# Mutations in a minibinder against a Peniophora hemerythrin-like protein

The target is a hemerythrin-like domain-containing protein from an unclassified Peniophora.

Target sequence: MAQAAPTSTFELLQWNMIRAHDGFKAGLESITTRLADPPKDDMLNFLGYCEAWAVALEHHHDSEELTVFPVLNVKMNFAQEAEQHKGVHAFVDNFLAVVRKGQQDPASVDLDELRRLVDEGRGPLITHMDEEVEHIEASKLKVAGFTAAELKTMFAATEHYAKNNGDPFLVVPFMRSHTPPEFKASFPALPWLLTAVAIPYVLAMRHRGYWKYSPYAMS

Starting binder sequence: SLPGIAFAMRIIAEYYQALANGEFTDLTEEEKEKKMEEAREVYALLEKLIPSQIEYERRERGQ

Co-folded model of the target and the binder:
């Protein structure tokens, strides 16, 4: 039941964004579920999963600010999304600080604060992700006057950023294990050696216990 | 883990050699060259992780 990425460059941005946002939404749901009944005997792995979610989400937004918004802002206006990012970064930073403090002493992790942060941050995060997806429809990109070549250059810059930034032991396995089976071959389309060898045997292995909280298999 | 990186790199090297030896007879020359380039890229990626993995394992033992 594999689903291919769209062949239209104009459809590809929104499609990729939906796939990524669904992964972050699934992570948020796993975290929320576990915060209601925390895995007391496995807190370091759970906190590591929380760290991976936060780091991957922050990496995603940093990538957009550096490689997507500057391109789109030439012909459109993403100031609202950039402003929403400030609130999301603050939420993620505060969440990650509590997680990292708990990693130093898991018995003393402030679970009530994590619950409060998620409760307050969920709405603005979901709203931001949904509005951003709507704003990058193929029709809107075409009306704004973008060419396929301009969008392909943007995708190349985003790919370059992903290859050279972020913690690959957290970001790559997080995204891989939050991608449903039907999209694993196409989002993102990765060389077989990366998906079959490097990810499962190297990148996912450093923190292998983290991914038990993921909704999908690593491969 | 350092053994995991070594294992992965060995598998990639064997795959690369099989491509170079023509063991995948259903591939065009263009497809073969693309797959060999991809193998080189993943191998180089894994090589770049070795220093980070050495430091990570040293910190885990030294703490």
């Amino acid at each position: 039941m594999a689903q291919a990425a769209p062949t239209s460059t104009f459809e590809l941005l929104q499609w990729n964004m939906i796939r990524a946002h669904d992964g972050f939404k699934a992570g948020l749901e796993s975290i929320t579920t576990r915060l209601a009944d925390p895995p007391k005997d496995d807190m370091l792995n759970f906190l590591g999963y929380c760290e991976a979610w936060a780091v991957a989400l922050e990496h995603h937004h940093d990538s957009e600010e550096l490689t997507v918004f500057p391109v789109l802002n030439v012909k459109m206006n993403f100031a609202q999304e950039a402003e929403q990012h400030k609130g999301v970064h603050a939420f993620v930073d505060n969440f990650l600080a509590v997680v990292r403090k708990g990693q130093q002493d898991p018995a003393s992790v402030d679970l009530d604060e994590l619950r409060r942060l998620v409760d307050e941050g969920r709405g603005p995060l979901i709203t931001h992700m949904d509005e951003e997806v709507e704003h990058i429809e193929a029709s809107k990109l075409k009306v704004a006057g973008f060419t396929a070549a301009e969008l392909k250059t943007m995708f190349a810059a985003t790919e370059h950023y992903a290859k050279n930034n972020g913690d690959p032991f957290l970001v790559v396995p997080f995204m891989r294990s939050h991608t449903p089976p039907e999209f694993k071959a196409s989002f993102p389309a990765l060389p077989w050696l990366l998906t079959a060898v490097a990810i499962p045997y190297v990148l996912a292995m450093r923190h292998r216990g983290y991914w038990k909280y993921s909704p999908y298999a690593m491969s | 883990s350092l053994p995991g990186i070594a294992f992965a790199m060995r598998i990639i090297a064997e795959y690369y050699q099989a491509l170079a030896n023509g063991e995948f007879t259903d591939l065009t020359e263009e497809e073969k060259e693309k797959k060999m380039e991809e193998a080189r890229e993943v191998y180089a990626l894994l090589e770049k992780l070795i220093p980070s993995q050495i430091e990570y394992e040293r910190r885990e033992r030294g703490q």

All structures and binding outcomes here are computed predictions, not measurements.

## 1. V42I and S52L

With V42I and S52L together in binder helix 2, predicted binding is weaker than for the starting design, which remains the baseline. Originally, V42 rests against target L193 and S52 hydrogen-bonds to target R206. Leucine has no hydroxyl to offer that arginine, which may contribute, but the mutant cannot be placed reliably on the target and the two effects cannot be separated.

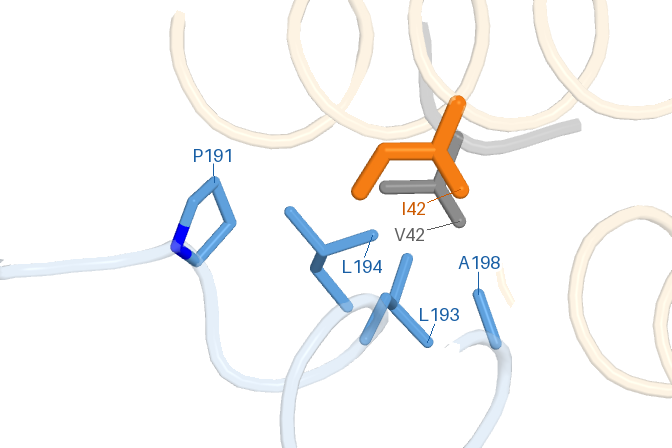
Binder V42I near target P191, L193, L194 and A198, with the old side chain in gray, the new one in orange and target residues in blue. Throughout, dashed lines are the polar contacts of just the one model drawn; a bond that most other predictions lack is treated as absent in the text.

## 2. I11Y

I11Y, in binder helix 1, makes the modelled interaction much stronger, and this design becomes the baseline. The isoleucine only grazes target V197, whereas the tyrosine lies against target W192, L193 and V197. Its broad aromatic ring probably covers a hydrophobic patch that the shorter side chain leaves exposed.

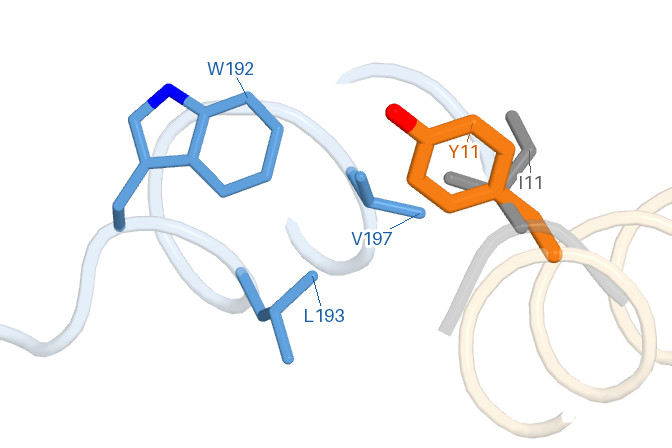
Binder I11Y beside target W192, L193 and V197.

## 3. Q53Y

Q53Y, in binder helix 2, is predicted to be very damaging and is not kept. Glutamine hydrogen-bonds to target R206, and tyrosine trades that bond for packing against target F169, V202 and R206. The result suggests that a suitable polar partner for the arginine matters more here than added bulk.

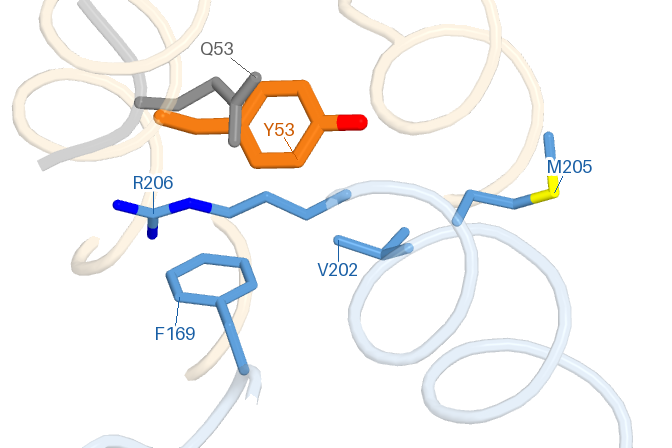
Binder Q53Y among target F169, V202, M205 and R206.

## 4. E38K

The design carrying E38K in helix 2 scores far below the baseline and is discarded. Lysine meets target P191 as glutamate does, but farther along the helix binder L46 loses its contact with target A198. Reversing the charge may disturb how the helix sits, although the local contact does not show why.

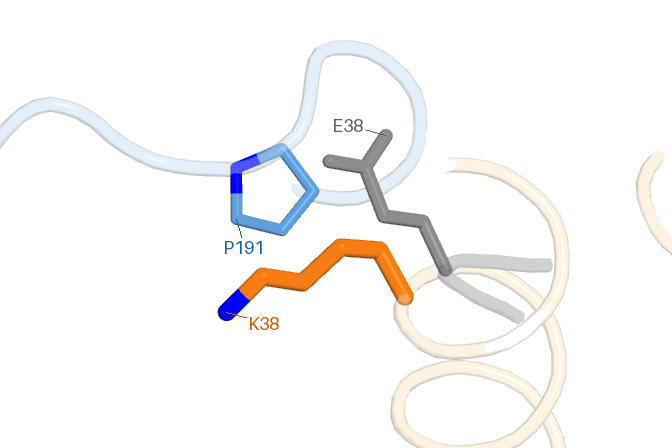
Binder E38K next to target P191.

## 5. I5L and Y15H

The helix 1 mutations I5L and Y15H are predicted to be helpful together, and both enter the baseline. Each position keeps its partner, with L5 against target V202 and H15 against target L193. Relative to the previous baseline, binder F7 gains contact with target Y201, and binder I12 with target V197. The helix may settle more closely on the target, but neither mutation can be credited alone.

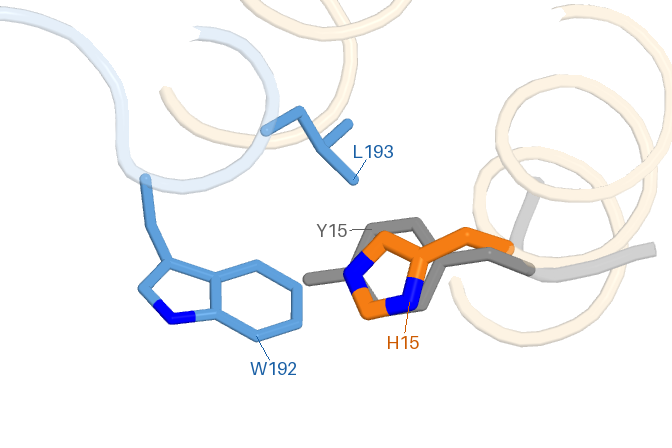
Binder Y15H beside target W192 and L193.

## 6. I12T

I12T, in binder helix 1, is predicted to be tolerated, with no clear gain, so the baseline keeps isoleucine. I12 sits against target L193 and V197, which the smaller, more polar threonine hardly reaches. Close packing from this position appears dispensable, perhaps because binder Y11 covers the same target residues.

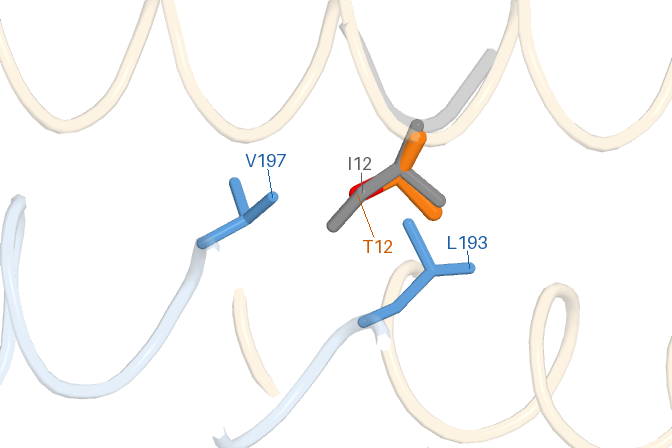
Binder I12T with target L193 and V197.

## 7. H15M

Predicted binding is weaker with H15M in helix 1, and histidine stays. Methionine contacts target W192 in place of target L193, while binder Y11 loses its packing against both. The flexible side chain may intrude on the patch that the tyrosine occupies, so that its new contact comes at a neighbor's expense.

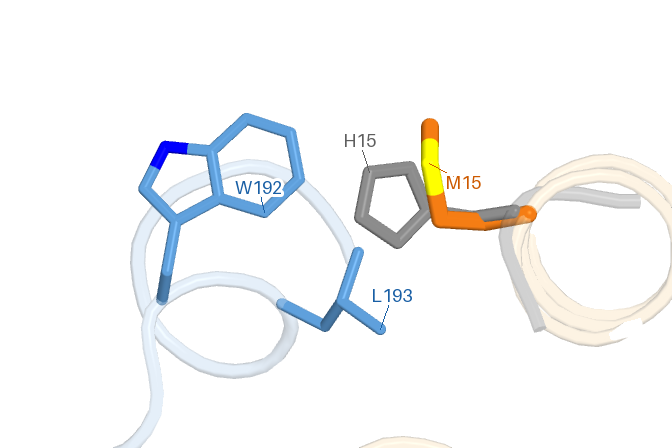
Binder H15M near target W192 and L193.

## 8. H15D

At the same position, H15D is predicted to be very harmful and is dropped. The short aspartate makes only marginal contact with target L193, and binder I12 no longer rests on target V197. A charge is probably costly beside this nonpolar surface. Together with the methionine result, this suggests that the flat, largely neutral histidine ring fits the site better.

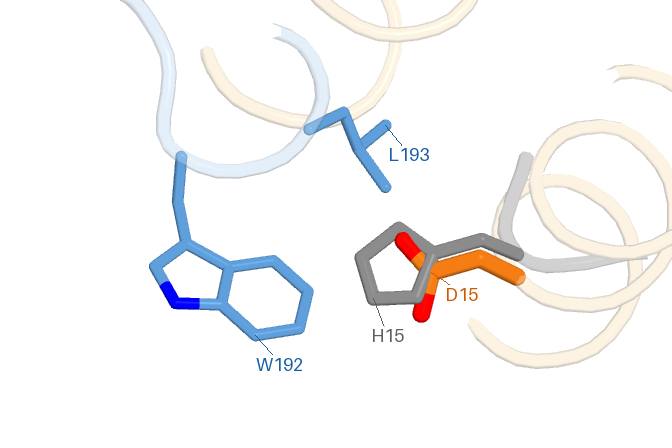
Binder H15D alongside target W192 and L193.

## 9. A8M and Y11D

Combining A8M and Y11D in helix 1 makes the modelled interaction much weaker, and neither is retained. In the baseline, A8 just brushes target V197 and V202, while Y11 covers target W192, L193 and V197. The mutant has no dependable bound structure. Replacing the ring with a charge is a plausible cause, given design 2, but methionine could also crowd the interface.

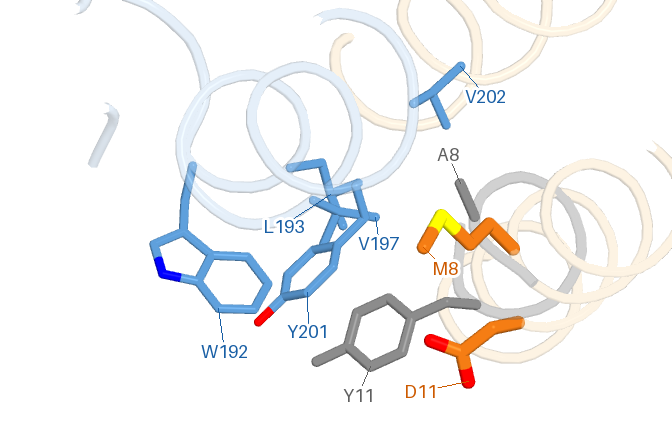
Binder A8M and Y11D with target W192, L193, V197, Y201 and V202.

## 10. F7H

F7H, in binder helix 1, scores about level with the baseline, which is left unchanged. Phenylalanine leans on target Y201, whereas histidine forms no persistent contact with the target. This aromatic pairing therefore seems to add little to predicted binding.

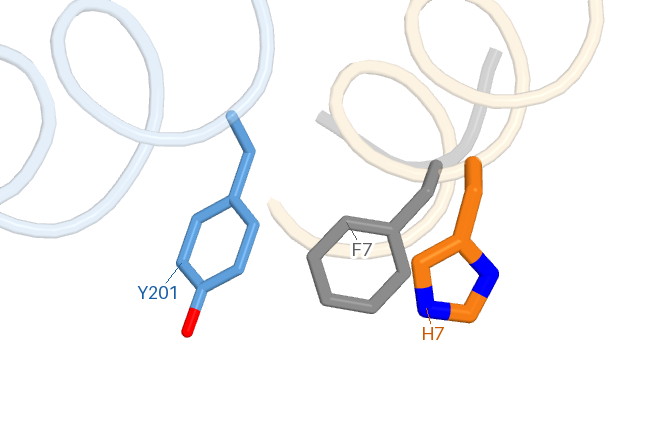
Binder F7H next to target Y201.

## 11. E38D

The helix 2 mutation E38D is predicted to be harmless but offers no advantage, so glutamate remains. Aspartate preserves both the negative charge and the contact with target P191. Elsewhere, binder Y56 loses contact with target H207 at no evident cost. Position 38 appears to accept a shorter side chain of the same charge.

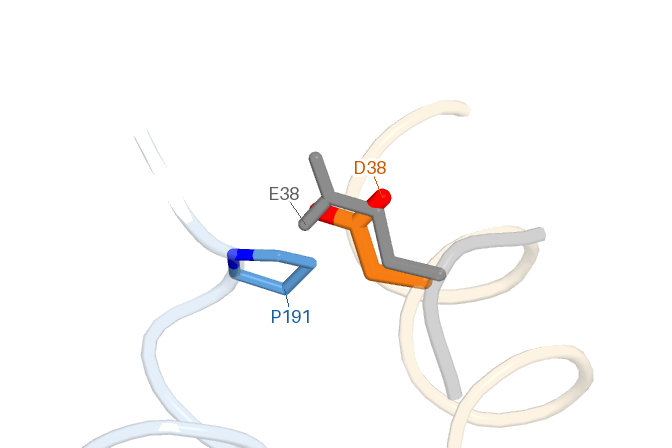
Binder E38D beside target P191.

## 12. E38K

E38K, now made on the baseline containing L5 and H15, again leaves predicted binding much weaker and is rejected. This time the binder's placement is too uncertain to tell whether lysine reaches target P191. Set beside the tolerated aspartate, the repeated loss points toward charge as the relevant property.

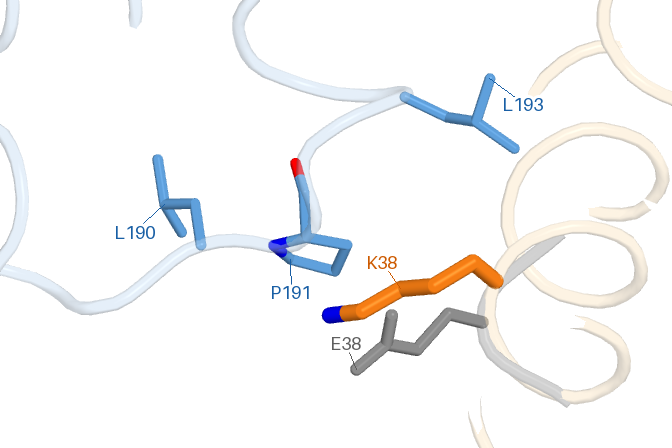
Binder E38K, overlaid on the earlier design's pose, near target L190, P191 and L193.

## 13. Q53E

Q53E, in binder helix 2, is predicted to be advantageous and joins the baseline. The hydrogen bond from glutamine to target R206 becomes a salt bridge, and glutamate also lies against target F169. Because the two side chains are nearly the same shape, the gain likely reflects charge pairing with the arginine, which the tyrosine of design 3 cannot provide.

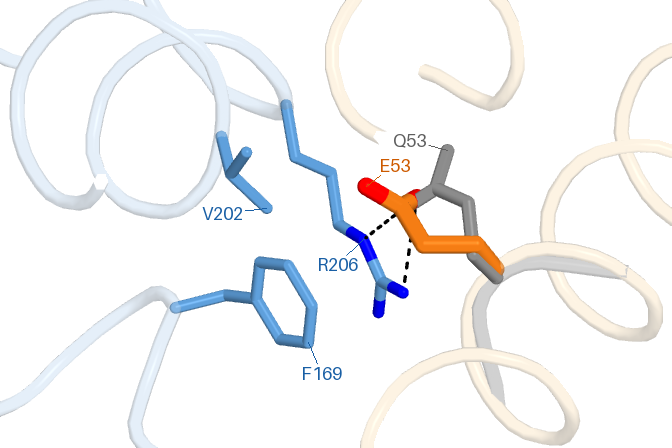
Binder Q53E among target F169, V202 and R206.

## 14. E38Q

With E38Q in helix 2, the design scores far below the baseline and is set aside. No reliable complex emerges, although glutamine is about the size of the glutamate that contacts target P191. Across the residues tried, only the acidic ones sustain predicted binding, so negative charge seems to be needed. Contact with a proline does not explain that preference.

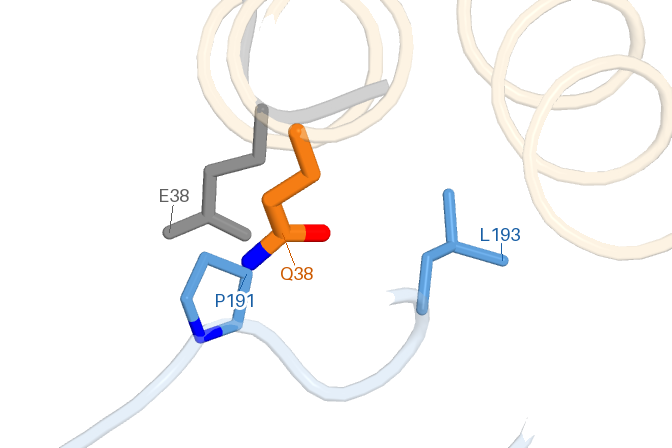
Binder E38Q, superimposed on the earlier design's pose, with target P191 and L193.

## 15. S52I

S52I, in binder helix 2, weakens the modelled interaction, and serine is retained. S52 hydrogen-bonds to target R206, including through a backbone group, while isoleucine gives this up for contact with target F169. The nonpolar contact apparently fails to compensate. This is consistent with design 1, where leucine occupies the position alongside another mutation.

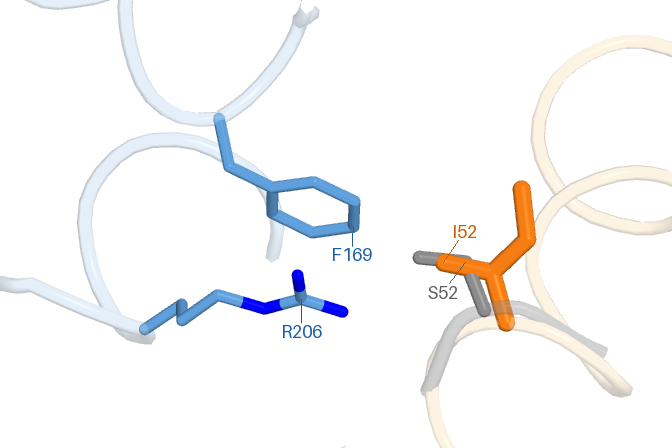
Binder S52I near target F169 and R206.

## 16. Y56T

Y56T, later in binder helix 2, is predicted to be harmful and is not carried forward. Tyrosine lies across target R206 and H207, and threonine replaces that packing with a hydrogen bond to R206. Since design 11 tolerates losing the H207 contact, the ring's coverage of the arginine may be the more important part.

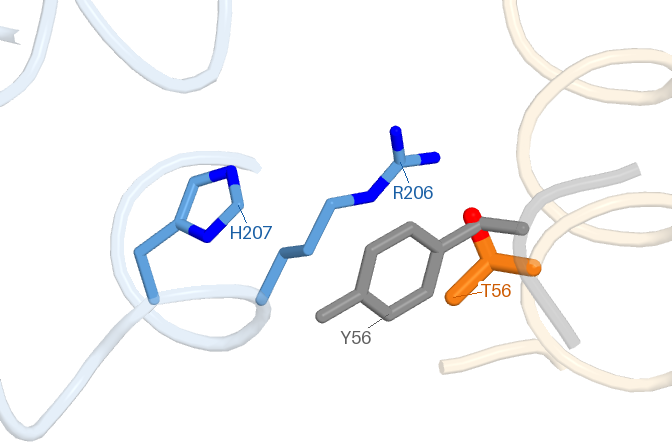
Binder Y56T beside target R206 and H207.

## 17. L45M and L46D

Together, L45M and L46D in helix 2 make predicted binding much weaker, and the baseline stands. L45 only skims target L194, whereas L46 nestles against target A198 and V202. The mutant cannot be positioned with confidence. Placing a carboxylate against that hydrophobic surface is the likelier cause, though neither mutation is tested alone.

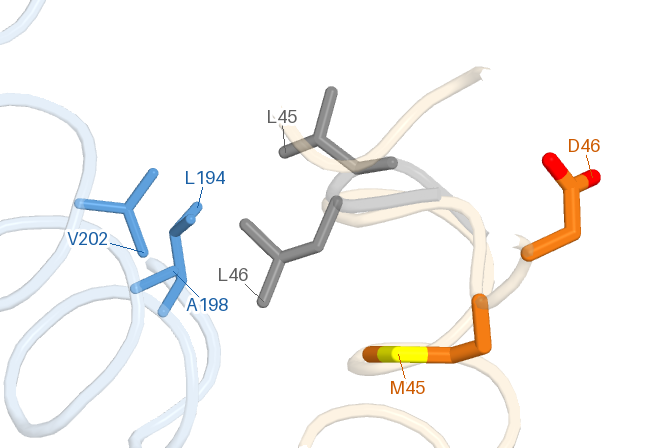
Binder L46D and L45M, laid onto the earlier design's pose, with target L194, A198 and V202.

## The final design

Design 13 is the best overall. It carries I5L, I11Y, Y15H and Q53E, scores far above the starting design, and has a confidently predicted interface.

Final binder sequence: SLPGLAFAMRYIAEHYQALANGEFTDLTEEEKEKKMEEAREVYALLEKLIPSEIEYERRERGQ

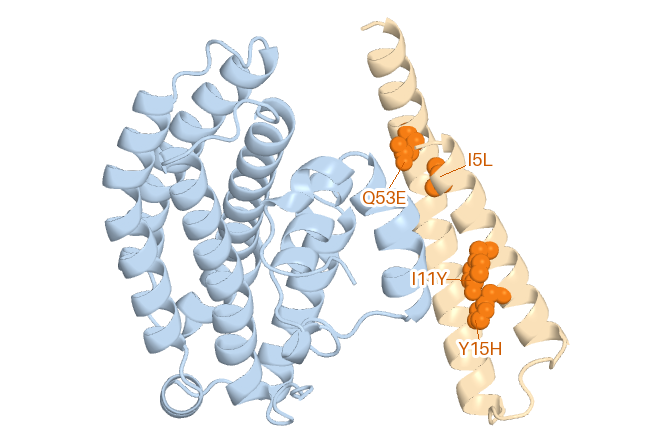
The whole final complex, with the target in pale blue, the binder in pale orange and the side chains that differ from the start as orange spheres.

## What the predictions favor

On binder helix 1, the predictions favor a large aromatic side chain at position 11, where tyrosine spans target W192, L193 and V197. Histidine at 15 is preferred to methionine or aspartate, although its advantage over tyrosine is seen only together with leucine at 5. Positions 7 and 12 are more forgiving, accepting histidine and threonine respectively.

On binder helix 2, they favor surrounding target R206 with complementary groups: a small hydrogen-bonding serine at 52, a salt-bridging glutamate at 53 and a tyrosine ring at 56. Position 38, beside target P191, calls for glutamate or aspartate. Binder V42, L46 and L49 supply nonpolar contacts, though none is tested in isolation.

The changes to avoid are removing the negative charge at binder position 38, trading the polar bonds at 52 or 53 for bulkier packing, and shrinking the ring at 56 to threonine. Aspartate facing the target's hydrophobic surface is also disfavored, directly at binder position 15 and, by inference from paired mutations, at 11 and 46.